Student: The target is the tail tube GTA-gp10-like protein: MAIEEKPFPLDVNEARGEVALWVDDVPLVLAAEMGRLSAVSTRLQCKSLNDLFLRLSDVEAAATVAGIELLTVKGKPLEAITKLKLKHFGDCRVAFLAVLAHHFDGEDPGNVEAADKAA

The starting minibinder is: MREEIIRLLEELARRYGKTPPERSAFRIIKRRLGRERRMREALRRIRAEAGRQRDGDSLIVFLFGVVRALNQ

Modelled complex:
């Protein structure tokens, strides 16, 4: 029985917290650098790191598009967005959470969310 | 107890870790829960939820919730 596992065509540095993701046939590499997390948080008007976690873990279009657009460090995120369908959202939220998990170890108040905007 | 939780997570990864992000998620979860001091509680929570879940992404969201809850 043949098992369909496509080799991932982009270099993924897992030690730096990068995560591979396919949207349809578009390969992406995601990472959660501070600037990128801040951009997602601002786009989604998040109030905290916990709020960002909840928005990215949900199955919703606005957060998914923002995550793909702003967290992609390699690949073609805009092409992926044009091919995005509901069946892709599960893997997207898994990828977003895996990227965010890199920050769970040293969660400091104000590391990502507090640098967003003055409250 | 650590071997028990790792073995469970490896079984779940075989069953549900089919895509690149799912494999990354299980690798991270295994590392984090393998260092957890509250192994018995972690194992109990994971077994209960794994017996009910049919969706890999829902299970992984739950597992990250456990990691977050025990990280503090």
């Amino acid at each position: 029985m043949a098992i369909e596992e496509k080799p991932f065509p982009l270099d993924v540095n897992e030690a730096r917290g990068e995560v591979a993701l396919w949207v349809d046939d578009v390969p992406l590499v995601l990472a959660a650098e501070m600037g990128r997390l801040s951009a997602v948080s601002t786009r989604l008007q998040c109030k905290s790191l916990n709020d960002l976690f909840l928005r990215l873990s949900d199955v919703e279009a606005a957060a998914t598009v923002a995550g793909i657009e702003l967290l992609t460090v390699k690949g073609k995120p805009l092409e992926a967005i044009t091919k995005l369908k509901l069946k892709h959202f599960g893997d997207c939220r898994v990828a977003f959470l895996a990227v965010l998990a890199h920050h769970f170890d040293g969660e400091d108040p104000g590391n990502v969310e507090a640098a967003d905007k003055a409250a | 107890m650590r071997e028990e939780i790792i073995r469970l997570l490896e079984e779940l990864a075989r069953r549900y870790g089919k895509t690149p992000p799912e494999r990354s998620a299980f690798r991270i979860i295994k590392r984090r829960l393998g260092r957890e001091r509250r192994m018995r509680e972690a194992l109990r929570r994971i077994r209960a939820e794994a017996g009910r879940q049919r969706d890999g992404d829902s299970l992984i969201v739950f597992l990250f919730g456990v990691v977050r809850a025990l990280n503090q």

All structures and binding outcomes here come from a prediction model, not from measurement.

What do A25→L in binder helix 2 and S58→I in helix 4 do?

Tutor: The mutant is predicted to bind far worse. In the parent, A25 grazes target V94 and A98, and S58 hydrogen-bonds to target R93. Leucine may crowd the interface, and isoleucine lacks serine's hydroxyl, but no reliable pose emerges to check either idea. The parent stays.

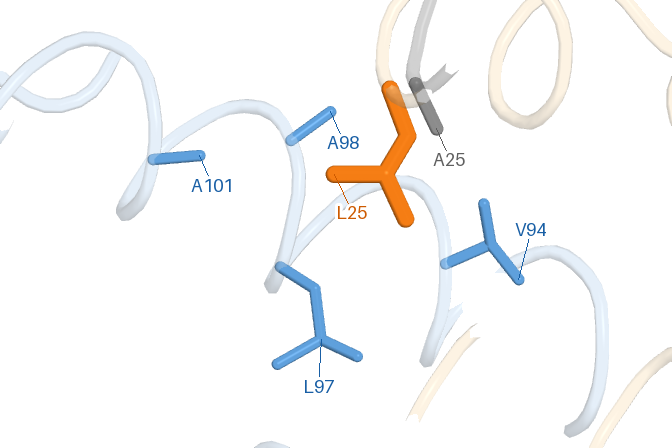
A25→L is shown with the old side chain gray, the new one orange, and target V94, L97, A98 and A101 blue. Dashes in these pictures mark polar contacts in a single prediction; some don't hold up in repeat predictions, and the text doesn't count them.

Student: What about R32→Y in helix 2 with R68→H in helix 4?

Tutor: Computed binding is about unchanged, so neither is kept. Y32 gives up a salt bridge to target D105 but hydrogen-bonds to the backbone of target A101. H68 retains target F104 while losing target N50 and F53. Gains and losses may cancel.

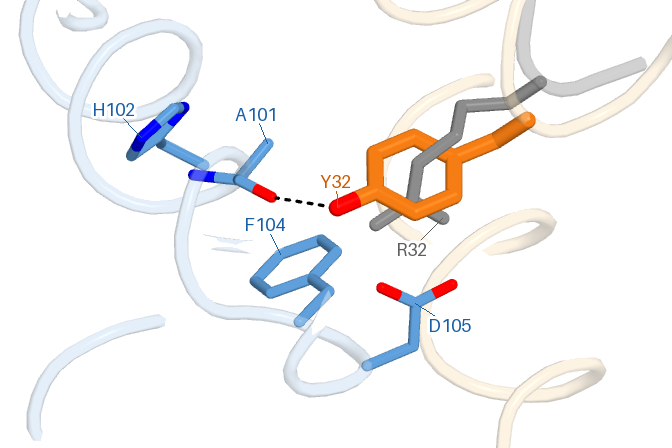
R32→Y is shown beside target A101, H102, F104 and D105.

Student: And I60→L alone, in helix 4?

Tutor: It is predicted to bind about as well as the parent, which stays. Both side chains rest against target V94, suggesting that this hydrophobic contact tolerates different branching.

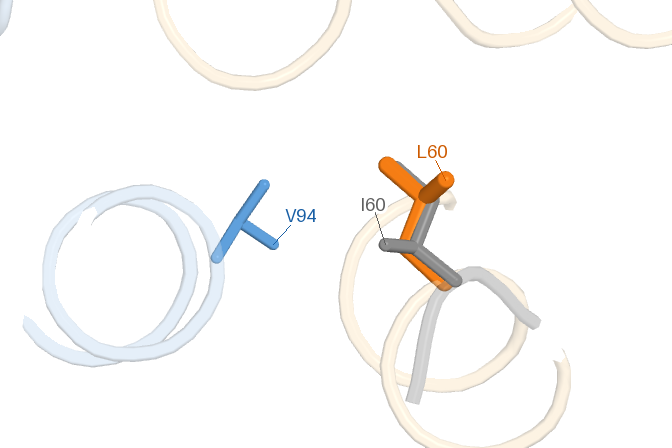
I60→L is shown with target V94.

Student: How does V67→L fare, further along that helix?

Tutor: It is computed to be favorable, and this mutant becomes the parent. V67 only brushes target F104, and L67 has no steady contact. Elsewhere, binder R23 gains a salt bridge to target E5, while contacts from binder F64 and R68 to target A98 and F104, respectively, disappear. This gives no clear explanation, though leucine generally suits helices better than valine.

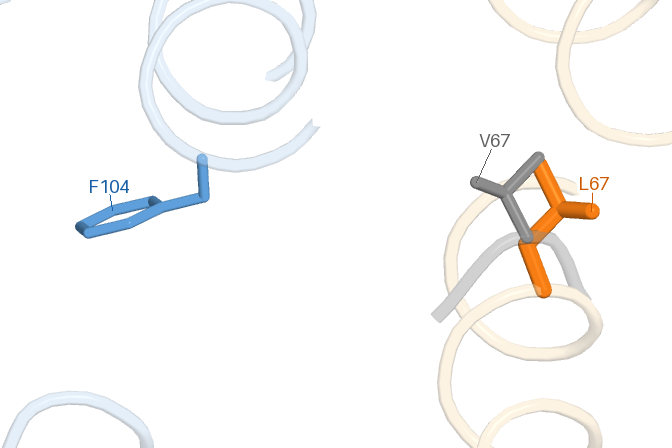
V67→L is shown near target F104.

Student: What happens with R23→Q in helix 2 and F64→L in helix 4?

Tutor: Computed binding goes down, and both are dropped. Neutral Q23 loses the salt bridge to target E5, and the smaller L64 keeps target L97 but no longer reaches target A101. Binder R31 also loses a bridge to target D105. Either mutation could be responsible.

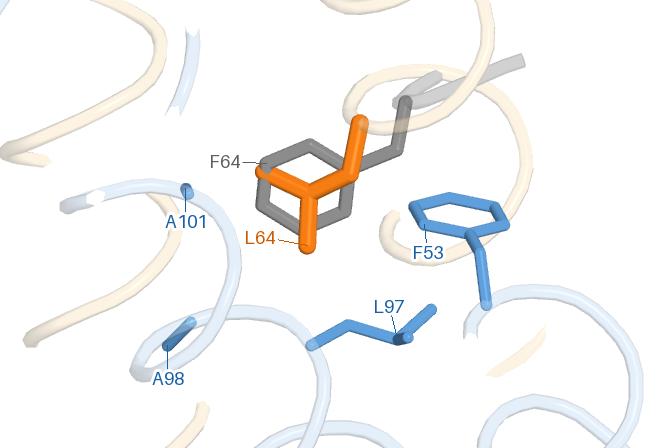
F64→L is shown among target F53, L97, A98 and A101.

Student: And E22→F in helix 2 with V61→I in helix 4?

Tutor: The pair is expected to reduce affinity sharply and is discarded. In the parent, E22 lies near the similarly charged target D91, and V61 sits against target R93 and L97. Both replacements add bulk that may not fit, but the mutant has no dependable pose to inspect.

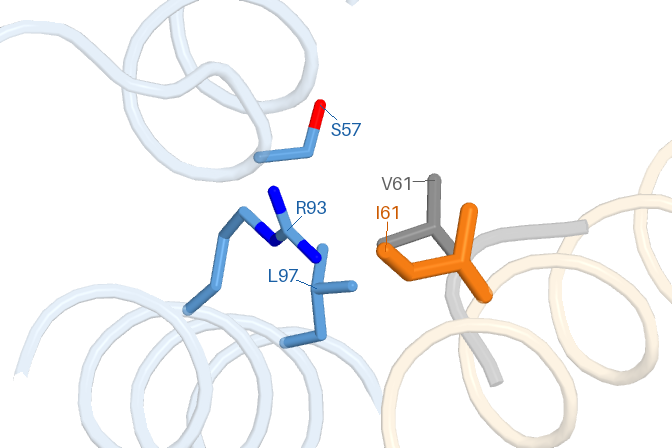
V61→I is shown with target S57, R93 and L97.

Student: What if E22→H comes with S58→G?

Tutor: That is predicted to impair binding severely, so the parent stands. H22 gains a hydrogen bond to target D91 and contact with target V94, but glycine cannot make serine's hydrogen bond to target R93. The binder shifts, and its D57 leaves target R93 for the like charge of target D91. These costs seem to outweigh the new contacts.

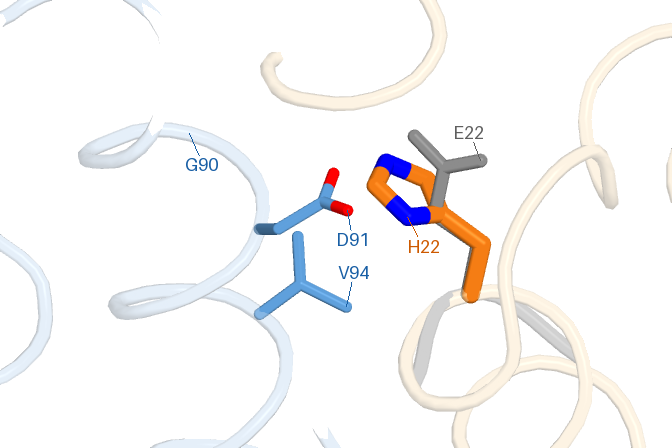
E22→H is shown beside target G90, D91 and V94.

Student: How about P21→M in helix 2 and D57→T in helix 4?

Tutor: Computed binding goes down steeply, and neither is retained. M21 keeps proline's contacts with target L21, D91, V94 and A95 and adds target V19, while T57 loses the salt bridge to target R93. The pose moves, separating binder T19 from target D91 and binder P20 from target A20. Proline's rigid ring may help position that segment.

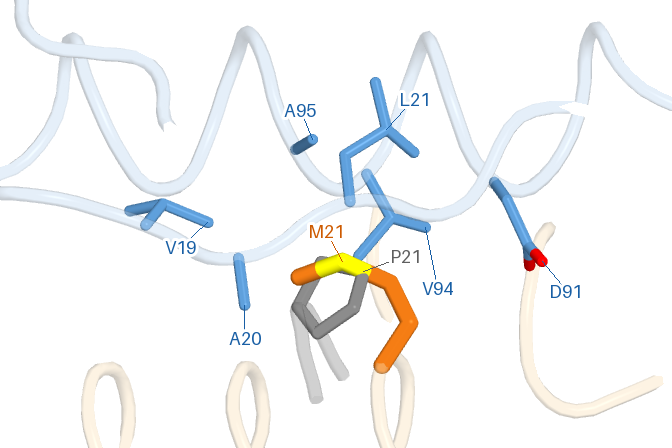
P21→M is shown among target V19, A20, L21, D91, V94 and A95.

Student: What do the loop mutations E36→N and R37→P do?

Tutor: Together they are predicted to improve binding, and both join the parent. Neither position has a steady target contact before or after, but binder F64 now meets target F53 and A98. An altered loop might seat the helices better, although the contacts don't show how.

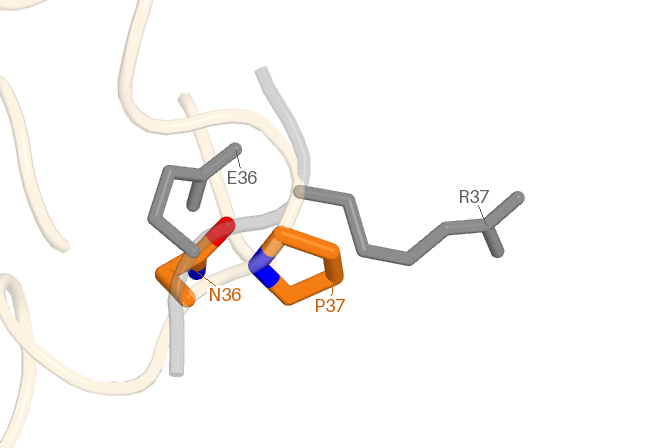
E36→N and R37→P are shown, with no target residue near enough to draw.

Student: And T19→S, in a loop, with E22→W?

Tutor: This mutant is predicted to bind much worse and is set aside. The parent's T19 both touches and hydrogen-bonds to target D91. Serine keeps a hydroxyl, so the bulky tryptophan is the likelier cause, but the mutant cannot be placed with confidence.

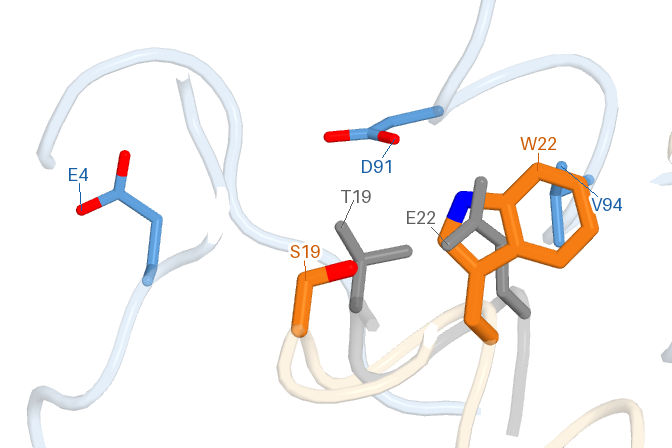
E22→W and T19→S are shown with target E4, D91 and V94.

Student: What about pairing E22→H with A25→M?

Tutor: That is computed to be strongly unfavorable, leaving the parent unchanged. H22 touches target D91 and V94, and M25 reaches target L97, A98 and A101. However, the binder moves, its S24 leaves target V19, and its S58 loses the hydrogen bond to target R93. A long side chain at binder position 25 may act as a wedge.

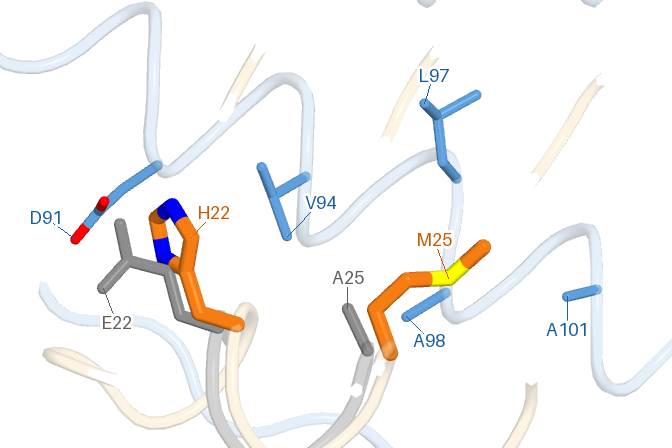
A25→M and E22→H are shown against target D91, V94, L97, A98 and A101.

Student: What comes of I60→V with R68→D, both in helix 4?

Tutor: The mutant is predicted to bind worse, so the parent remains. V60 still rests against target V94, but D68 loses arginine's hydrogen bond to target N50 and its contact with target F53. The binder shifts, bringing its E22 against target V94. Aspartate may be too short to reach arginine's partners, though the smaller valine could also contribute.

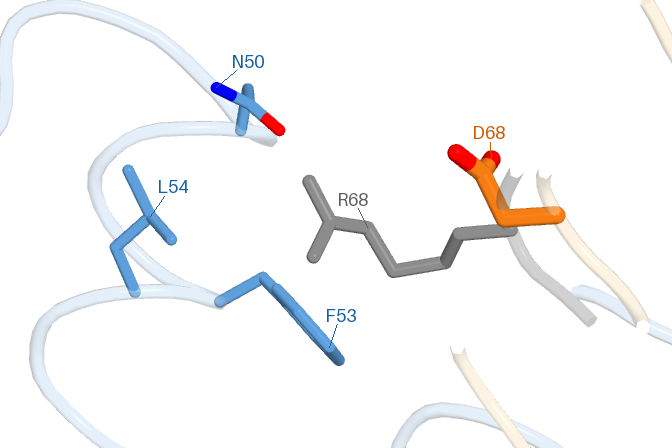
R68→D is shown near target N50, F53 and L54.

Student: How do R23→T and A25→K fare?

Tutor: They are expected to reduce affinity greatly, and neither carries forward. No trustworthy pose emerges. Threonine cannot replace R23's salt bridge to target E5, and lysine would plausibly force bulk and charge against nonpolar target V94 and A98.

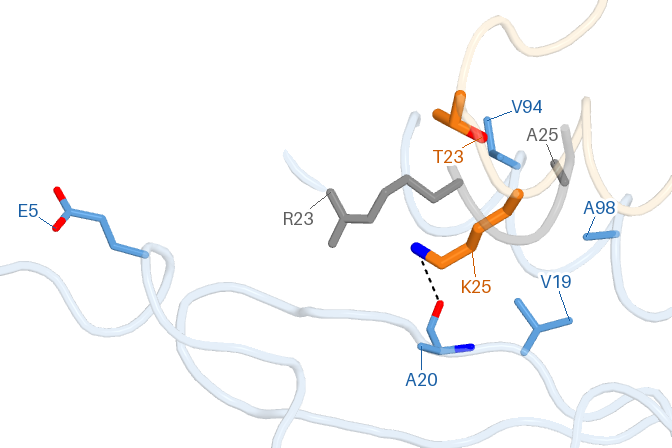
A25→K and R23→T are shown with target E5, V19, A20, V94 and A98.

Student: What does E22→K do alone?

Tutor: Computed binding goes far down, so E22 stays. Lysine might seem a natural partner for target D91, yet the mutant has no reliable pose. The contacts don't explain this, but the isolated mutation suggests that glutamate matters, consistent with the pairs containing phenylalanine, histidine or tryptophan here.

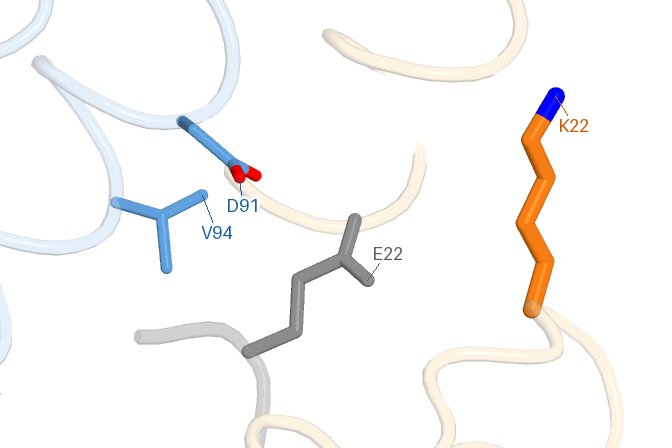
E22→K is shown laid onto the parent's pose, near target D91 and V94.

Student: And A25→L with R32→K?

Tutor: The pair is predicted to impair binding heavily and is dropped. K32 preserves arginine's contacts with target A101 and D105, while L25 presses against target V94, L97 and A98. The pose shifts, breaking the links from binder R23 to target E5 and from binder S58 to target R93. Crowding by L25 is the likelier cause.

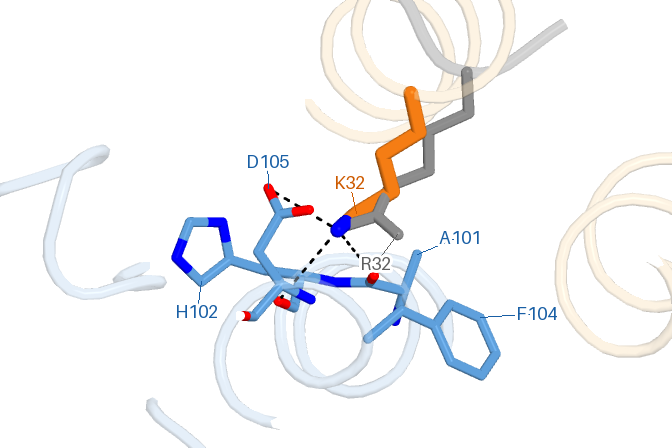
R32→K is shown beside target A101, H102, F104 and D105.

Student: What if R32→K comes with D57→K?

Tutor: Computed binding goes up, and this becomes the parent. K57 trades aspartate's salt bridge with target R93 for one with target D91, and lies along target G90, D91 and V94. K32 keeps the backbone hydrogen bond to target A101 and the bridge to target D105, and adds packing against the former. Lysine's long, nonpolar stem and charged tip may suit both sites.

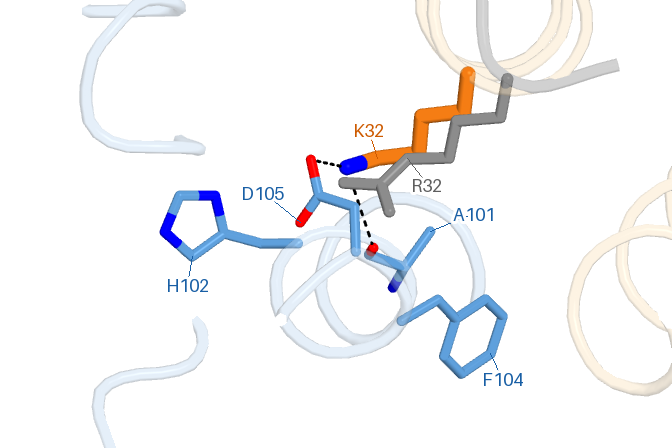
R32→K is shown with target A101, H102, F104 and D105.

Student: And K57→A?

Tutor: It is predicted to bind worse, so lysine stays. Alanine retains target G90 but loses target D91 and V94, and binder K32 stops packing against target D105. This single mutation supports a contribution from K57, without separating charge from reach.

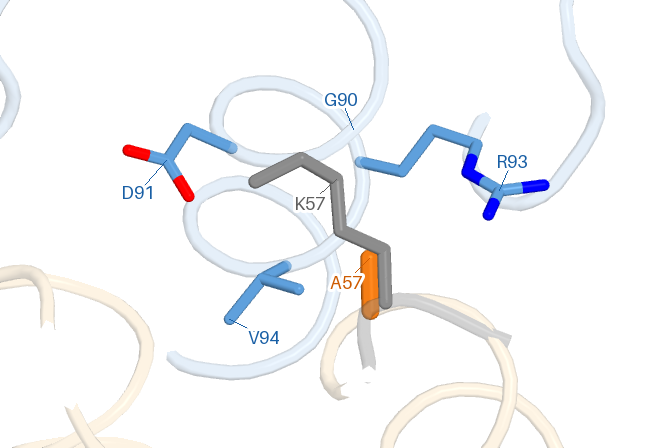
K57→A is shown near target G90, D91, R93 and V94.

Student: Which design comes out best overall?

Tutor: The one carrying R32→K, E36→N, R37→P, D57→K and V67→L. It is predicted to bind far better than the start, with a confidently modelled interface: MREEIIRLLEELARRYGKTPPERSAFRIIKRKLGRNPRMREALRRIRAEAGRQRDGKSLIVFLFGVLRALNQ

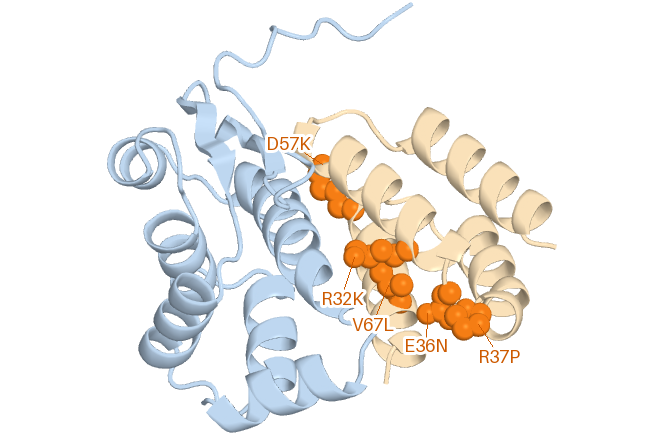
The final complex shows the target in pale blue and the binder in pale orange, with side chains that differ from the start as orange spheres.

Student: So what does this target want from a binder?

Tutor: The predictions favor nonpolar side chains on binder helices 2 and 4. Binder P20 and P21 cover the area around target L21, while binder I28, I60, V61 and the aromatic F64 cover target V94, L97, A98 and A101. Binder L67 meets target F104 in the final model.

Polar groups surround that patch. Binder T19, S58 and R68 offer hydrogen bonds to target D91, R93 and N50, respectively, though the serine's bond is absent from the final model. Positive binder R27, K32 and K57 pair with target E14, D105 and D91. The predictions also favor keeping binder E22, a small A25, and the N36 and P37 loop. Avoid bulk at binder position 25, replacing E22 on charge logic alone, and extra contacts that come at the cost of displacing the binder.